Scientist: The target is a VanZ-like domain-containing protein from Verrucomicrobiota: MKPLIRLLLHAGWAPLAVLVFHRLIQHTPFREPLDFVMHYSGGLAITYFLWHALDFFGHWLGQLTLFARYLFAFALACTVGVFWEFGEFASDIFLHTHIQYSIGETMRDLIADATGATTTLMLLLLGRWLRGGK

The starting minibinder is: DPELDEAREKLREFREFYEEIEANPSPDDLVNLDTLAERVHLFADYAASDATYISDPEIKAAVEDLVVEAKELESLTFALIREIRAAA

Computed backbone of the complex, before any changes:
């Protein structure tokens, strides 16, 4: 089985689930109250996906130690969050949407993304500890 | 089955790396053992996931045996980490 297909089958469900949930609430009254939860869940899911992607494709970056893999997963997850906000900004400018209401909202979205990423990494550490990693 | 043969070879490589360190353990090996334990864990998870898509019962059973072997190697790797830390 090709490595990309194995990655998508094993870990692709997480970001897909968040995207589907986002689409289901996008035009409902729950969009604004759940905005933080959506970004937090996005941070959780994308970090989980990137953790597995680094196992499949991390050799393109050289030999990654476990510590380096944690750092790359976090940094890449935050980068995805930043580019997501860039996409919202570009949509508002060029497609005349009204997605970004304020700088404060964008900062809260990025904090939610990073908090979700941190939570995934802490859960991976806990799972490792429970398997005997301490 | 070439995918099964590839999986067997990968687990053999992990086991050989563990055995090299076990023969002459050192605190300098802890970084590599930490990495090995995680790679072997993920190998087991991926093999278990792959087994759900295998129709041939003989190949499915062989992959499930690899999952068991990988989980055992992970446990051995954590035990070796603890031994090295205790001796330091």
């Amino acid at each position: 089985m090709k490595p990309l297909i194995r990655l998508l089958l094993h870990a692709g469900w997480a970001p897909l689930a968040v995207l589907v949930f986002h689409r289901l609430i996008q035009h409902t009254p729950f969009r604004e109250p759940l905005d933080f939860v959506m970004h937090y869940s996005g941070g959780l899911a994308i970090t989980y996906f990137l953790w597995h992607a680094l196992d499949f494709f991390g050799h393109w970056l050289g030999q990654l130690t476990l510590f380096a893999r944690y750092l790359f997963a976090f940094a890449l997850a935050c980068t995805v969050g930043v580019f997501w906000e860039f996409g919202e900004f570009a949509s508002d400018i060029f497609l005349h949407t009204h997605i970004q209401y304020s700088i404060g909202e964008t900062m809260r979205d990025l904090i939610a993304d990073a908090t979700g990423a941190t939570t995934t990494l802490m859960l991976l550490l806990l799972g490792r500890w429970l398997r005997g990693g301490k | 089955d070439p995918e099964l043969d590839e999986a067997r070879e990968k687990l053999r490589e992990f086991r050989e790396f563990y055995e090299e360190i076990e023969a002459n353990p050192s605190p300098d090996d802890l970084v590599n053992l930490d990495t090995l334990a995680e790679r072997v864990h993920l190998f087991a998870d991926y093999a278990a996931s792959d087994a759900t898509y295998i129709s041939d019962p003989e190949i499915k059973a062989a992959v499930e045996d690899l999952v068991v072997e990988a989980k055992e190697l992970e446990s051995l790797t954590f035990a070796l980490i603890r031994e090295i830390r205790a001796a330091a």

All structures and outcomes here are computed predictions, untested by experiment.

Relative to the starting design, is D45E+S49F predicted to bind more tightly or more loosely?

Colleague: More tightly, so this candidate becomes the reference. On binder helix 2, Asp45 only grazes target His10, while the longer Glu45 rests against it. Phe49 brushes target Leu9 and His10, and binder Arg39 gains a salt bridge to target Asp55. Extra reach may help, but neither change is isolated.

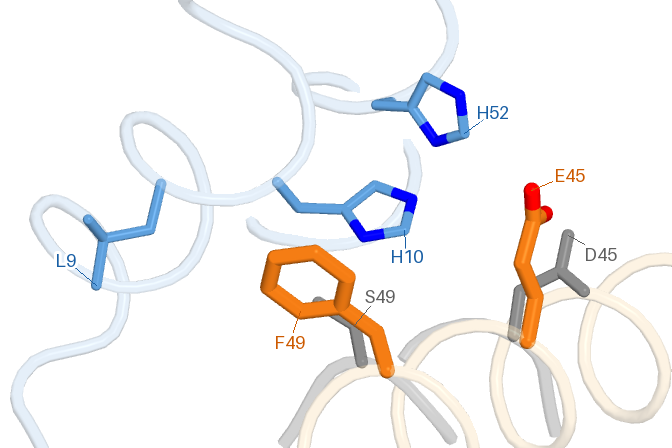
D45E+S49F, with old side chains gray, new ones orange, and target Leu9, His10 and His52 blue. Only one of the repeated predictions is pictured each time, with dashes for its possible hydrogen bonds; some don't hold up in repeat predictions, and the text doesn't count them.

Scientist: After E38K+R82A, does predicted binding go down?

Colleague: Yes, sharply, and no reliable pose emerges. In the reference, binder Glu38 on helix 2 forms salt bridges with target Arg128 and Arg131, while Arg82 on helix 3 hydrogen-bonds to the target's Gly132 backbone. Lysine probably repels those arginines, and alanine's side chain cannot hydrogen-bond.

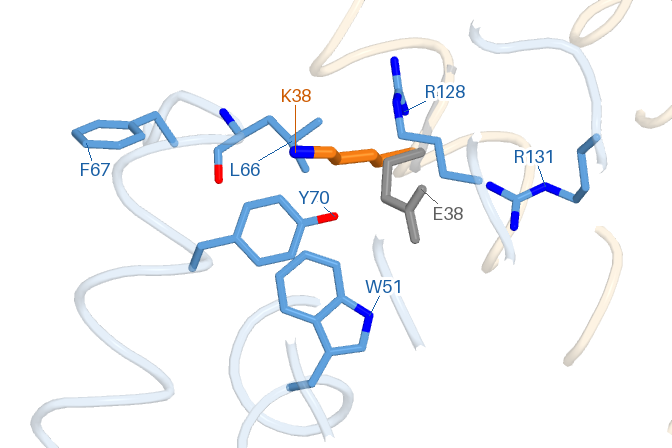
E38K laid onto the reference pose, near target Trp51, Leu66, Arg128 and Arg131.

Scientist: Summarise the predicted consequence of E38R+E45K.

Colleague: Greatly reduced binding, with the binder's placement uncertain. Both helix 2 glutamates turn positive, one facing the target's arginines and the other its His10. Repulsion at position 38 is again plausible, though Lys45 may contribute.

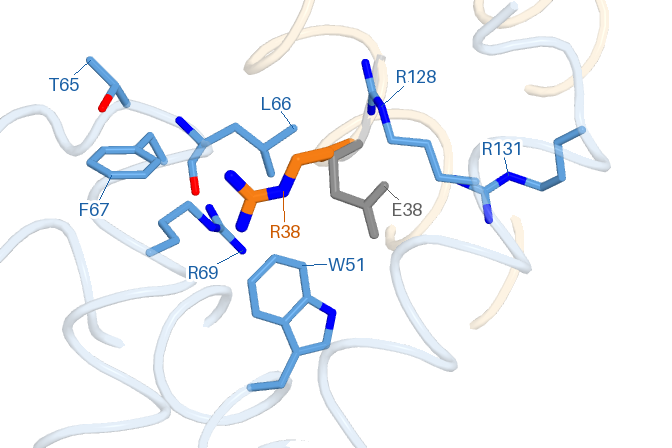
E38R laid onto the reference pose, near target Trp51, Arg69, Arg128 and Arg131.

Scientist: Should I expect E38W+Y46K to leave binding intact, or change it?

Colleague: Expect a change for the worse. Binder Trp38 lies against target Trp51, Leu54, Asp55 and Arg69, but gives up glutamate's salt bridges. Further along helix 2, Lys46 pairs with target Asp55, replacing tyrosine's contacts with target His10, His52 and Phe56. The new contacts apparently fail to repay the losses.

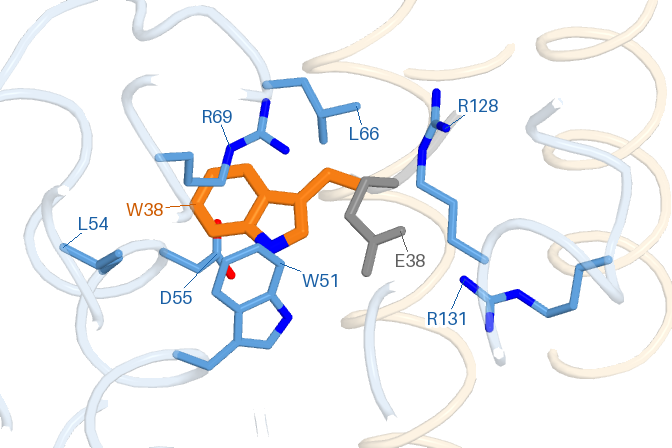
E38W among target Trp51, Leu54, Asp55, Arg69, Arg128 and Arg131.

Scientist: Say whether D34Y+E45S raises predicted binding.

Colleague: It doesn't; it lowers it severely, leaving no trustworthy pose. Binder Asp34, on helix 2, holds target Arg128 through a salt bridge and a backbone hydrogen bond. Tyrosine removes the charge and adds bulk, while Ser45 is probably too short to lean on target His10.

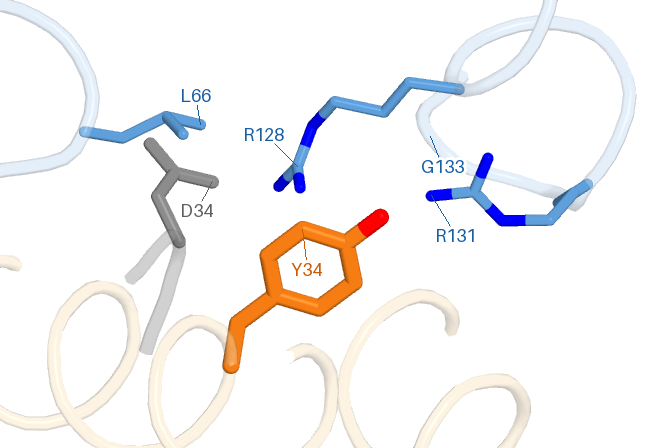
D34Y laid onto the reference pose, near target Leu66, Arg128 and Arg131.

Scientist: Would you expect A47Y+F78H to loosen the binder's hold?

Colleague: Yes, the predicted hold loosens greatly. Phe78, on binder helix 3, covers target Arg128, Arg131, Gly132 and Gly133. The smaller, more polar histidine keeps only Gly132, and binder Glu38 loses its bridge to Arg128. Tyr47 on helix 2 meets target Arg6 more fully than alanine, apparently without compensating.

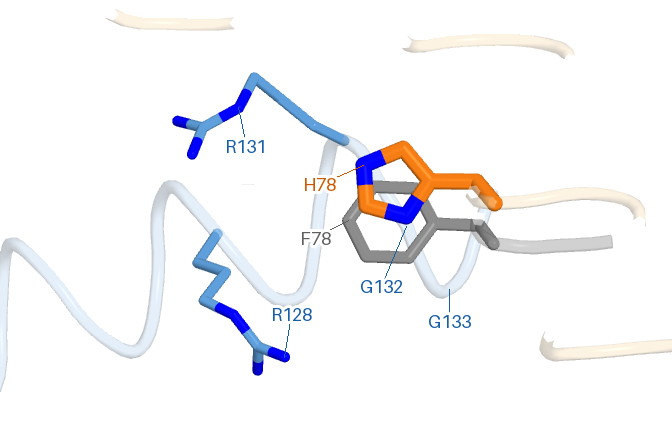
F78H beside target Arg128, Arg131, Gly132 and Gly133.

Scientist: Against the reference, is Y46Q+F49V a tighter or looser binder?

Colleague: Neither; predicted affinity is about the same, and the reference stays. Binder Gln46 gives up tyrosine's contacts with target His10 and His52, but keeps Phe56 and hydrogen-bonds to Asp55. Binder Val49 settles against His10 as Glu45 leaves it. This patch seems to tolerate trading contacts.

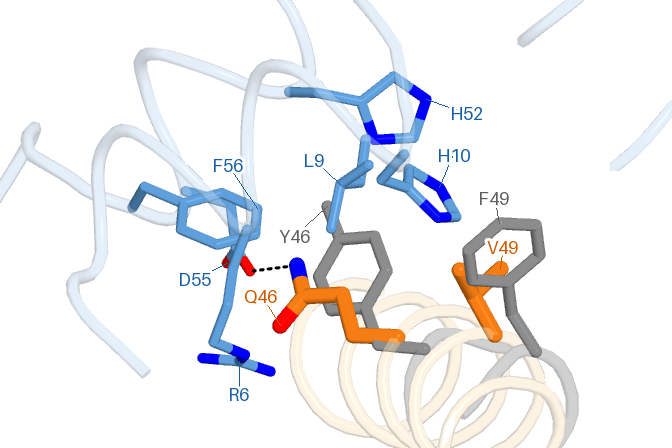
Y46Q+F49V with target His10, His52, Asp55 and Phe56.

Scientist: With R39Y+F78L, does predicted binding fall?

Colleague: Yes, steeply, and there is no dependable pose to inspect. Binder Arg39, on helix 2, pairs with target Asp55, though it sits near the target's like-charged Arg69. Tyrosine cannot make that salt bridge, and Leu78 lacks the flat ring that seems to suit the target's arginine and glycine patch.

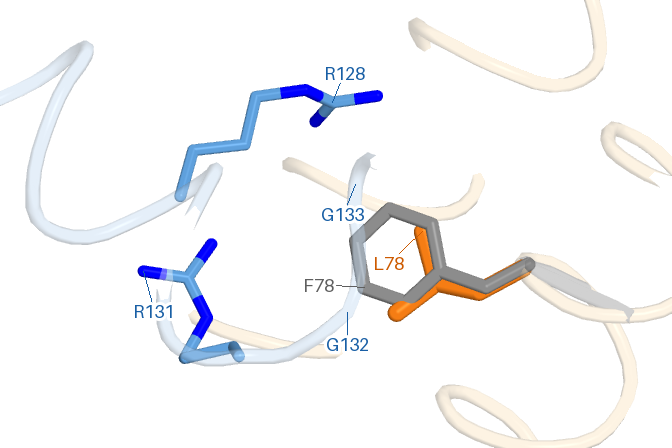
F78L laid onto the reference pose, beside target Arg128, Arg131, Gly132 and Gly133.

Scientist: Sum up what E74N+F78V does.

Colleague: Much weaker predicted binding. On binder helix 3, Glu74 bridges to target Arg131, whereas neutral Asn74 finds no lasting partner. The small Val78 only skims target Gly132. Binder Glu38 also loses its bridge to target Arg128, suggesting that these neighbouring contacts support one another.

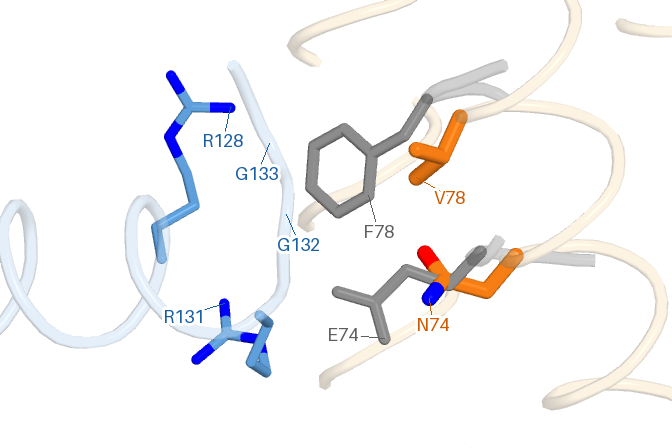
E74N+F78V near target Arg128, Arg131, Gly132 and Gly133.

Scientist: Should I expect L42F+F78R to preserve binding or alter it?

Colleague: Alter it, for the worse, in the prediction. On binder helix 2, Phe42 reaches target Trp51, His52 and Arg131, where leucine meets Asp55. Binder Arg78 touches only Arg131, bringing positive charges together, and Glu38 loses its bridge to target Arg128. Repulsion and lost coverage may outweigh the added packing.

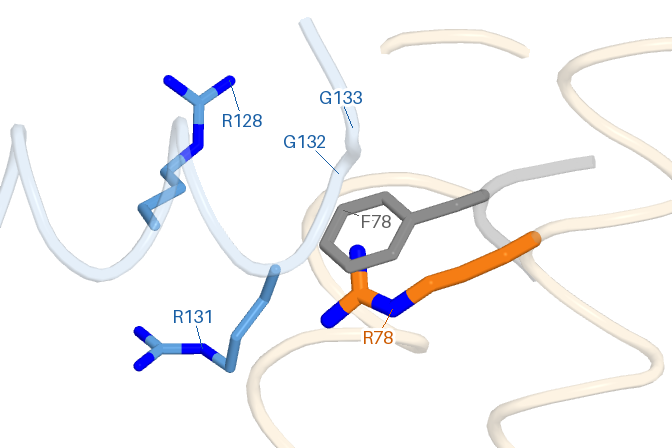
F78R facing target Arg128, Arg131, Gly132 and Gly133.

Scientist: Tell me whether Y46F+F78M raises binding.

Colleague: It doesn't; computed binding drops a long way. Binder Phe46 keeps the ring contacts and adds target Arg6, but has no hydroxyl to bond with target His52. Flexible Met78 retains target Arg128 and Gly132 while losing Arg131 and Gly133. Both changes look conservative, and either could be costly.

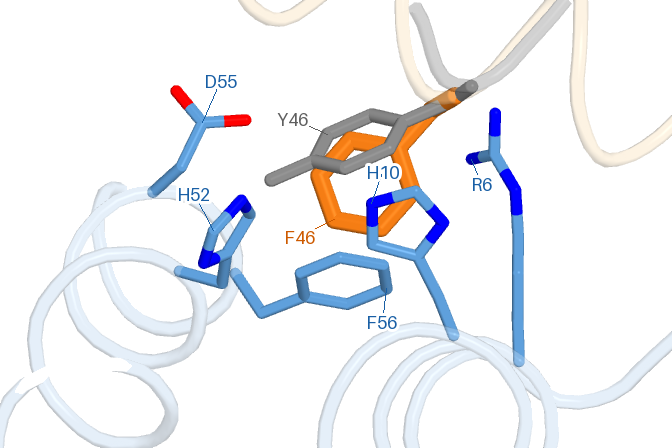
Y46F among target Arg6, His10, His52, Asp55 and Phe56.

Scientist: Would you expect D34E+A88Q to loosen the hold?

Colleague: No, the modelled hold tightens, and this candidate becomes the reference. Binder Glu34 keeps the salt bridge and backbone hydrogen bond with target Arg128, though it leaves Leu66. Gln88, at the binder's end, makes no stable contact, just like alanine. Binder Glu45 also slips off target His10, so the contacts don't explain the gain.

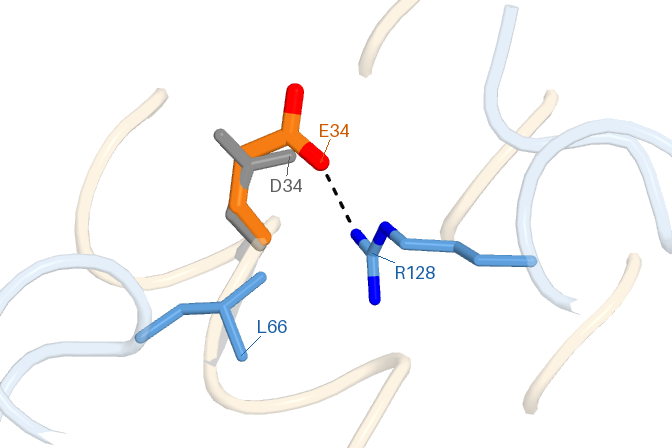
D34E beside target Leu66 and Arg128.

Scientist: After F17D+N32D, does predicted binding decline?

Colleague: No, it rises, making this the new reference. Neither position 17 on binder helix 1 nor 32 on helix 2 steadily touches the target, before or after. Elsewhere, binder Arg39 moves from target Asp55 and Arg69 to hydrogen-bond with Gln63, and binder Glu45 hydrogen-bonds to target His10. Added negative charge might suit this arginine-rich site, but that is an inference.

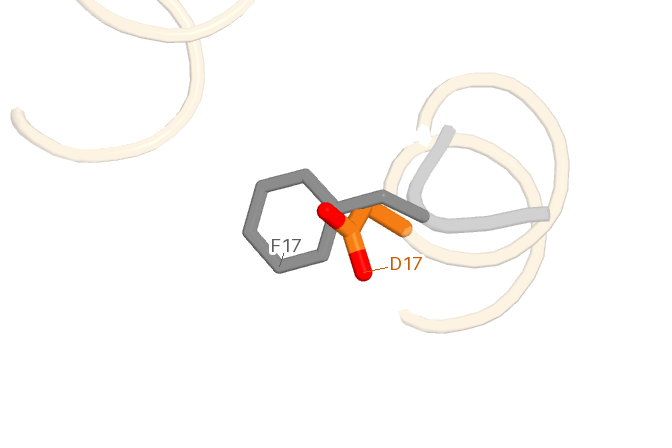
F17D, with no target residue close enough to draw.

Scientist: Relative to that reference, is T35D+F78T tighter or looser?

Colleague: Far looser, as predicted binding goes. Thr35, on binder helix 2, nestles against target Gln63 and Thr65 and hydrogen-bonds to the Leu66 backbone; aspartate merely brushes that stretch. Binder Thr78 keeps only target Gly132. Added negative charge apparently cannot make up for lost fit.

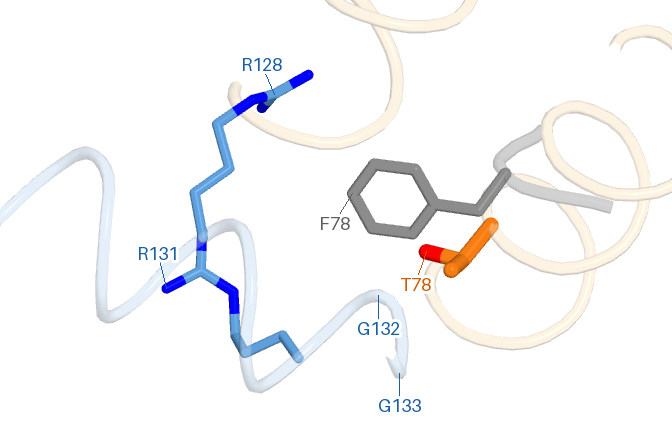
F78T against target Arg128, Arg131, Gly132 and Gly133.

Scientist: Summarise the effect of E45K+F49M.

Colleague: Strongly reduced binding in the prediction. Binder Lys45 still touches target His10 but loses the hydrogen bond. In this reference, binder Phe49 spreads over target Met1, Arg6, Leu9 and His10, while methionine reaches only His10. Charge reversal and reduced coverage could both matter.

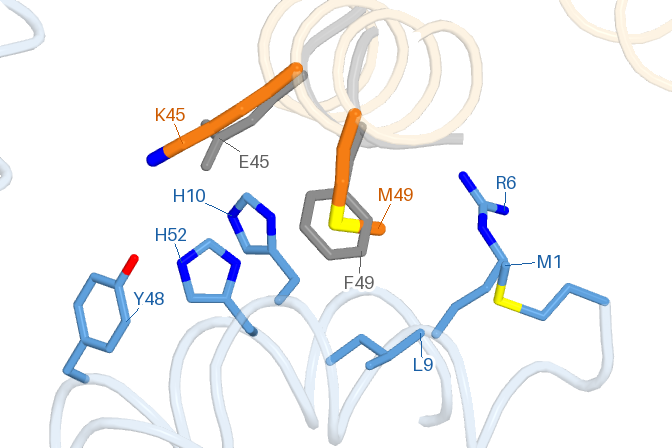
E45K+F49M with target Met1, Arg6, Leu9 and His10.

Scientist: Should I expect F78Q+R82N to leave binding intact, or change it?

Colleague: Expect it to become much worse. Binder Gln78 and Asn82 both hydrogen-bond to the target's Gly132 backbone, so the bond made by Arg82 has a replacement. But phenylalanine's packing against target Arg128, Arg131 and Gly133 disappears. A polar bond seems a poor substitute for that broad ring.

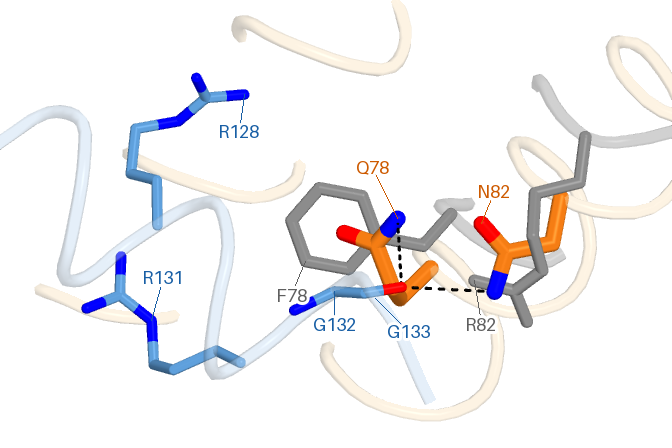
F78Q+R82N near target Arg128, Arg131, Gly132 and Gly133.

Scientist: Which design is best overall?

Colleague: The one carrying D45E+S49F, D34E+A88Q and F17D+N32D, with a confidently modelled interface and far better predicted binding than the start: DPELDEAREKLREFREDYEEIEANPSPDDLVDLETLAERVHLFAEYAAFDATYISDPEIKAAVEDLVVEAKELESLTFALIREIRAAQ

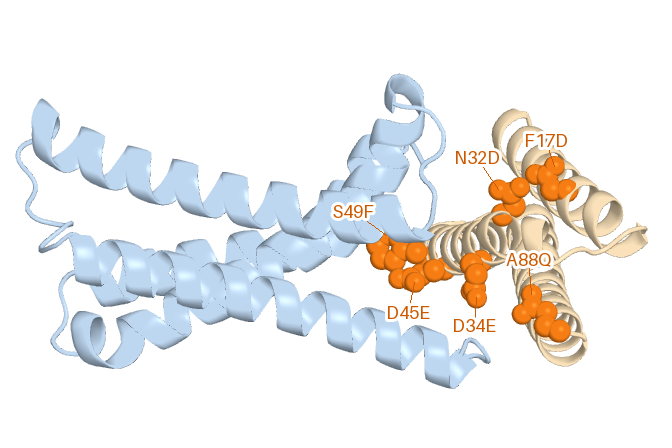
The final complex, with the target pale blue, the binder pale orange, and side chains that differ from the start as orange spheres.

Scientist: What does this target want from a binder?

Colleague: The predictions favor acidic side chains at binder positions 34, 38 and 74, around target Arg128 and Arg131, with Phe78 lying across those arginines and the adjoining glycines. Every candidate replacing Phe78 fares worse, although changes always come in pairs, so individual contributions remain inferred.

Along binder helix 2, they favor Thr35 and Arg39 hydrogen-bonding around the target's Gln63 loop, and Glu45 near target His10. Binder Tyr46 and Phe49 supply aromatic packing, though glutamine and valine together do about as well in an earlier reference. Acids at positions 17 and 32 may help without direct contact. The predictions argue against positive charge at 38, 45 or 78, removing the acids that face the arginines, and giving up the phenyl ring at 78.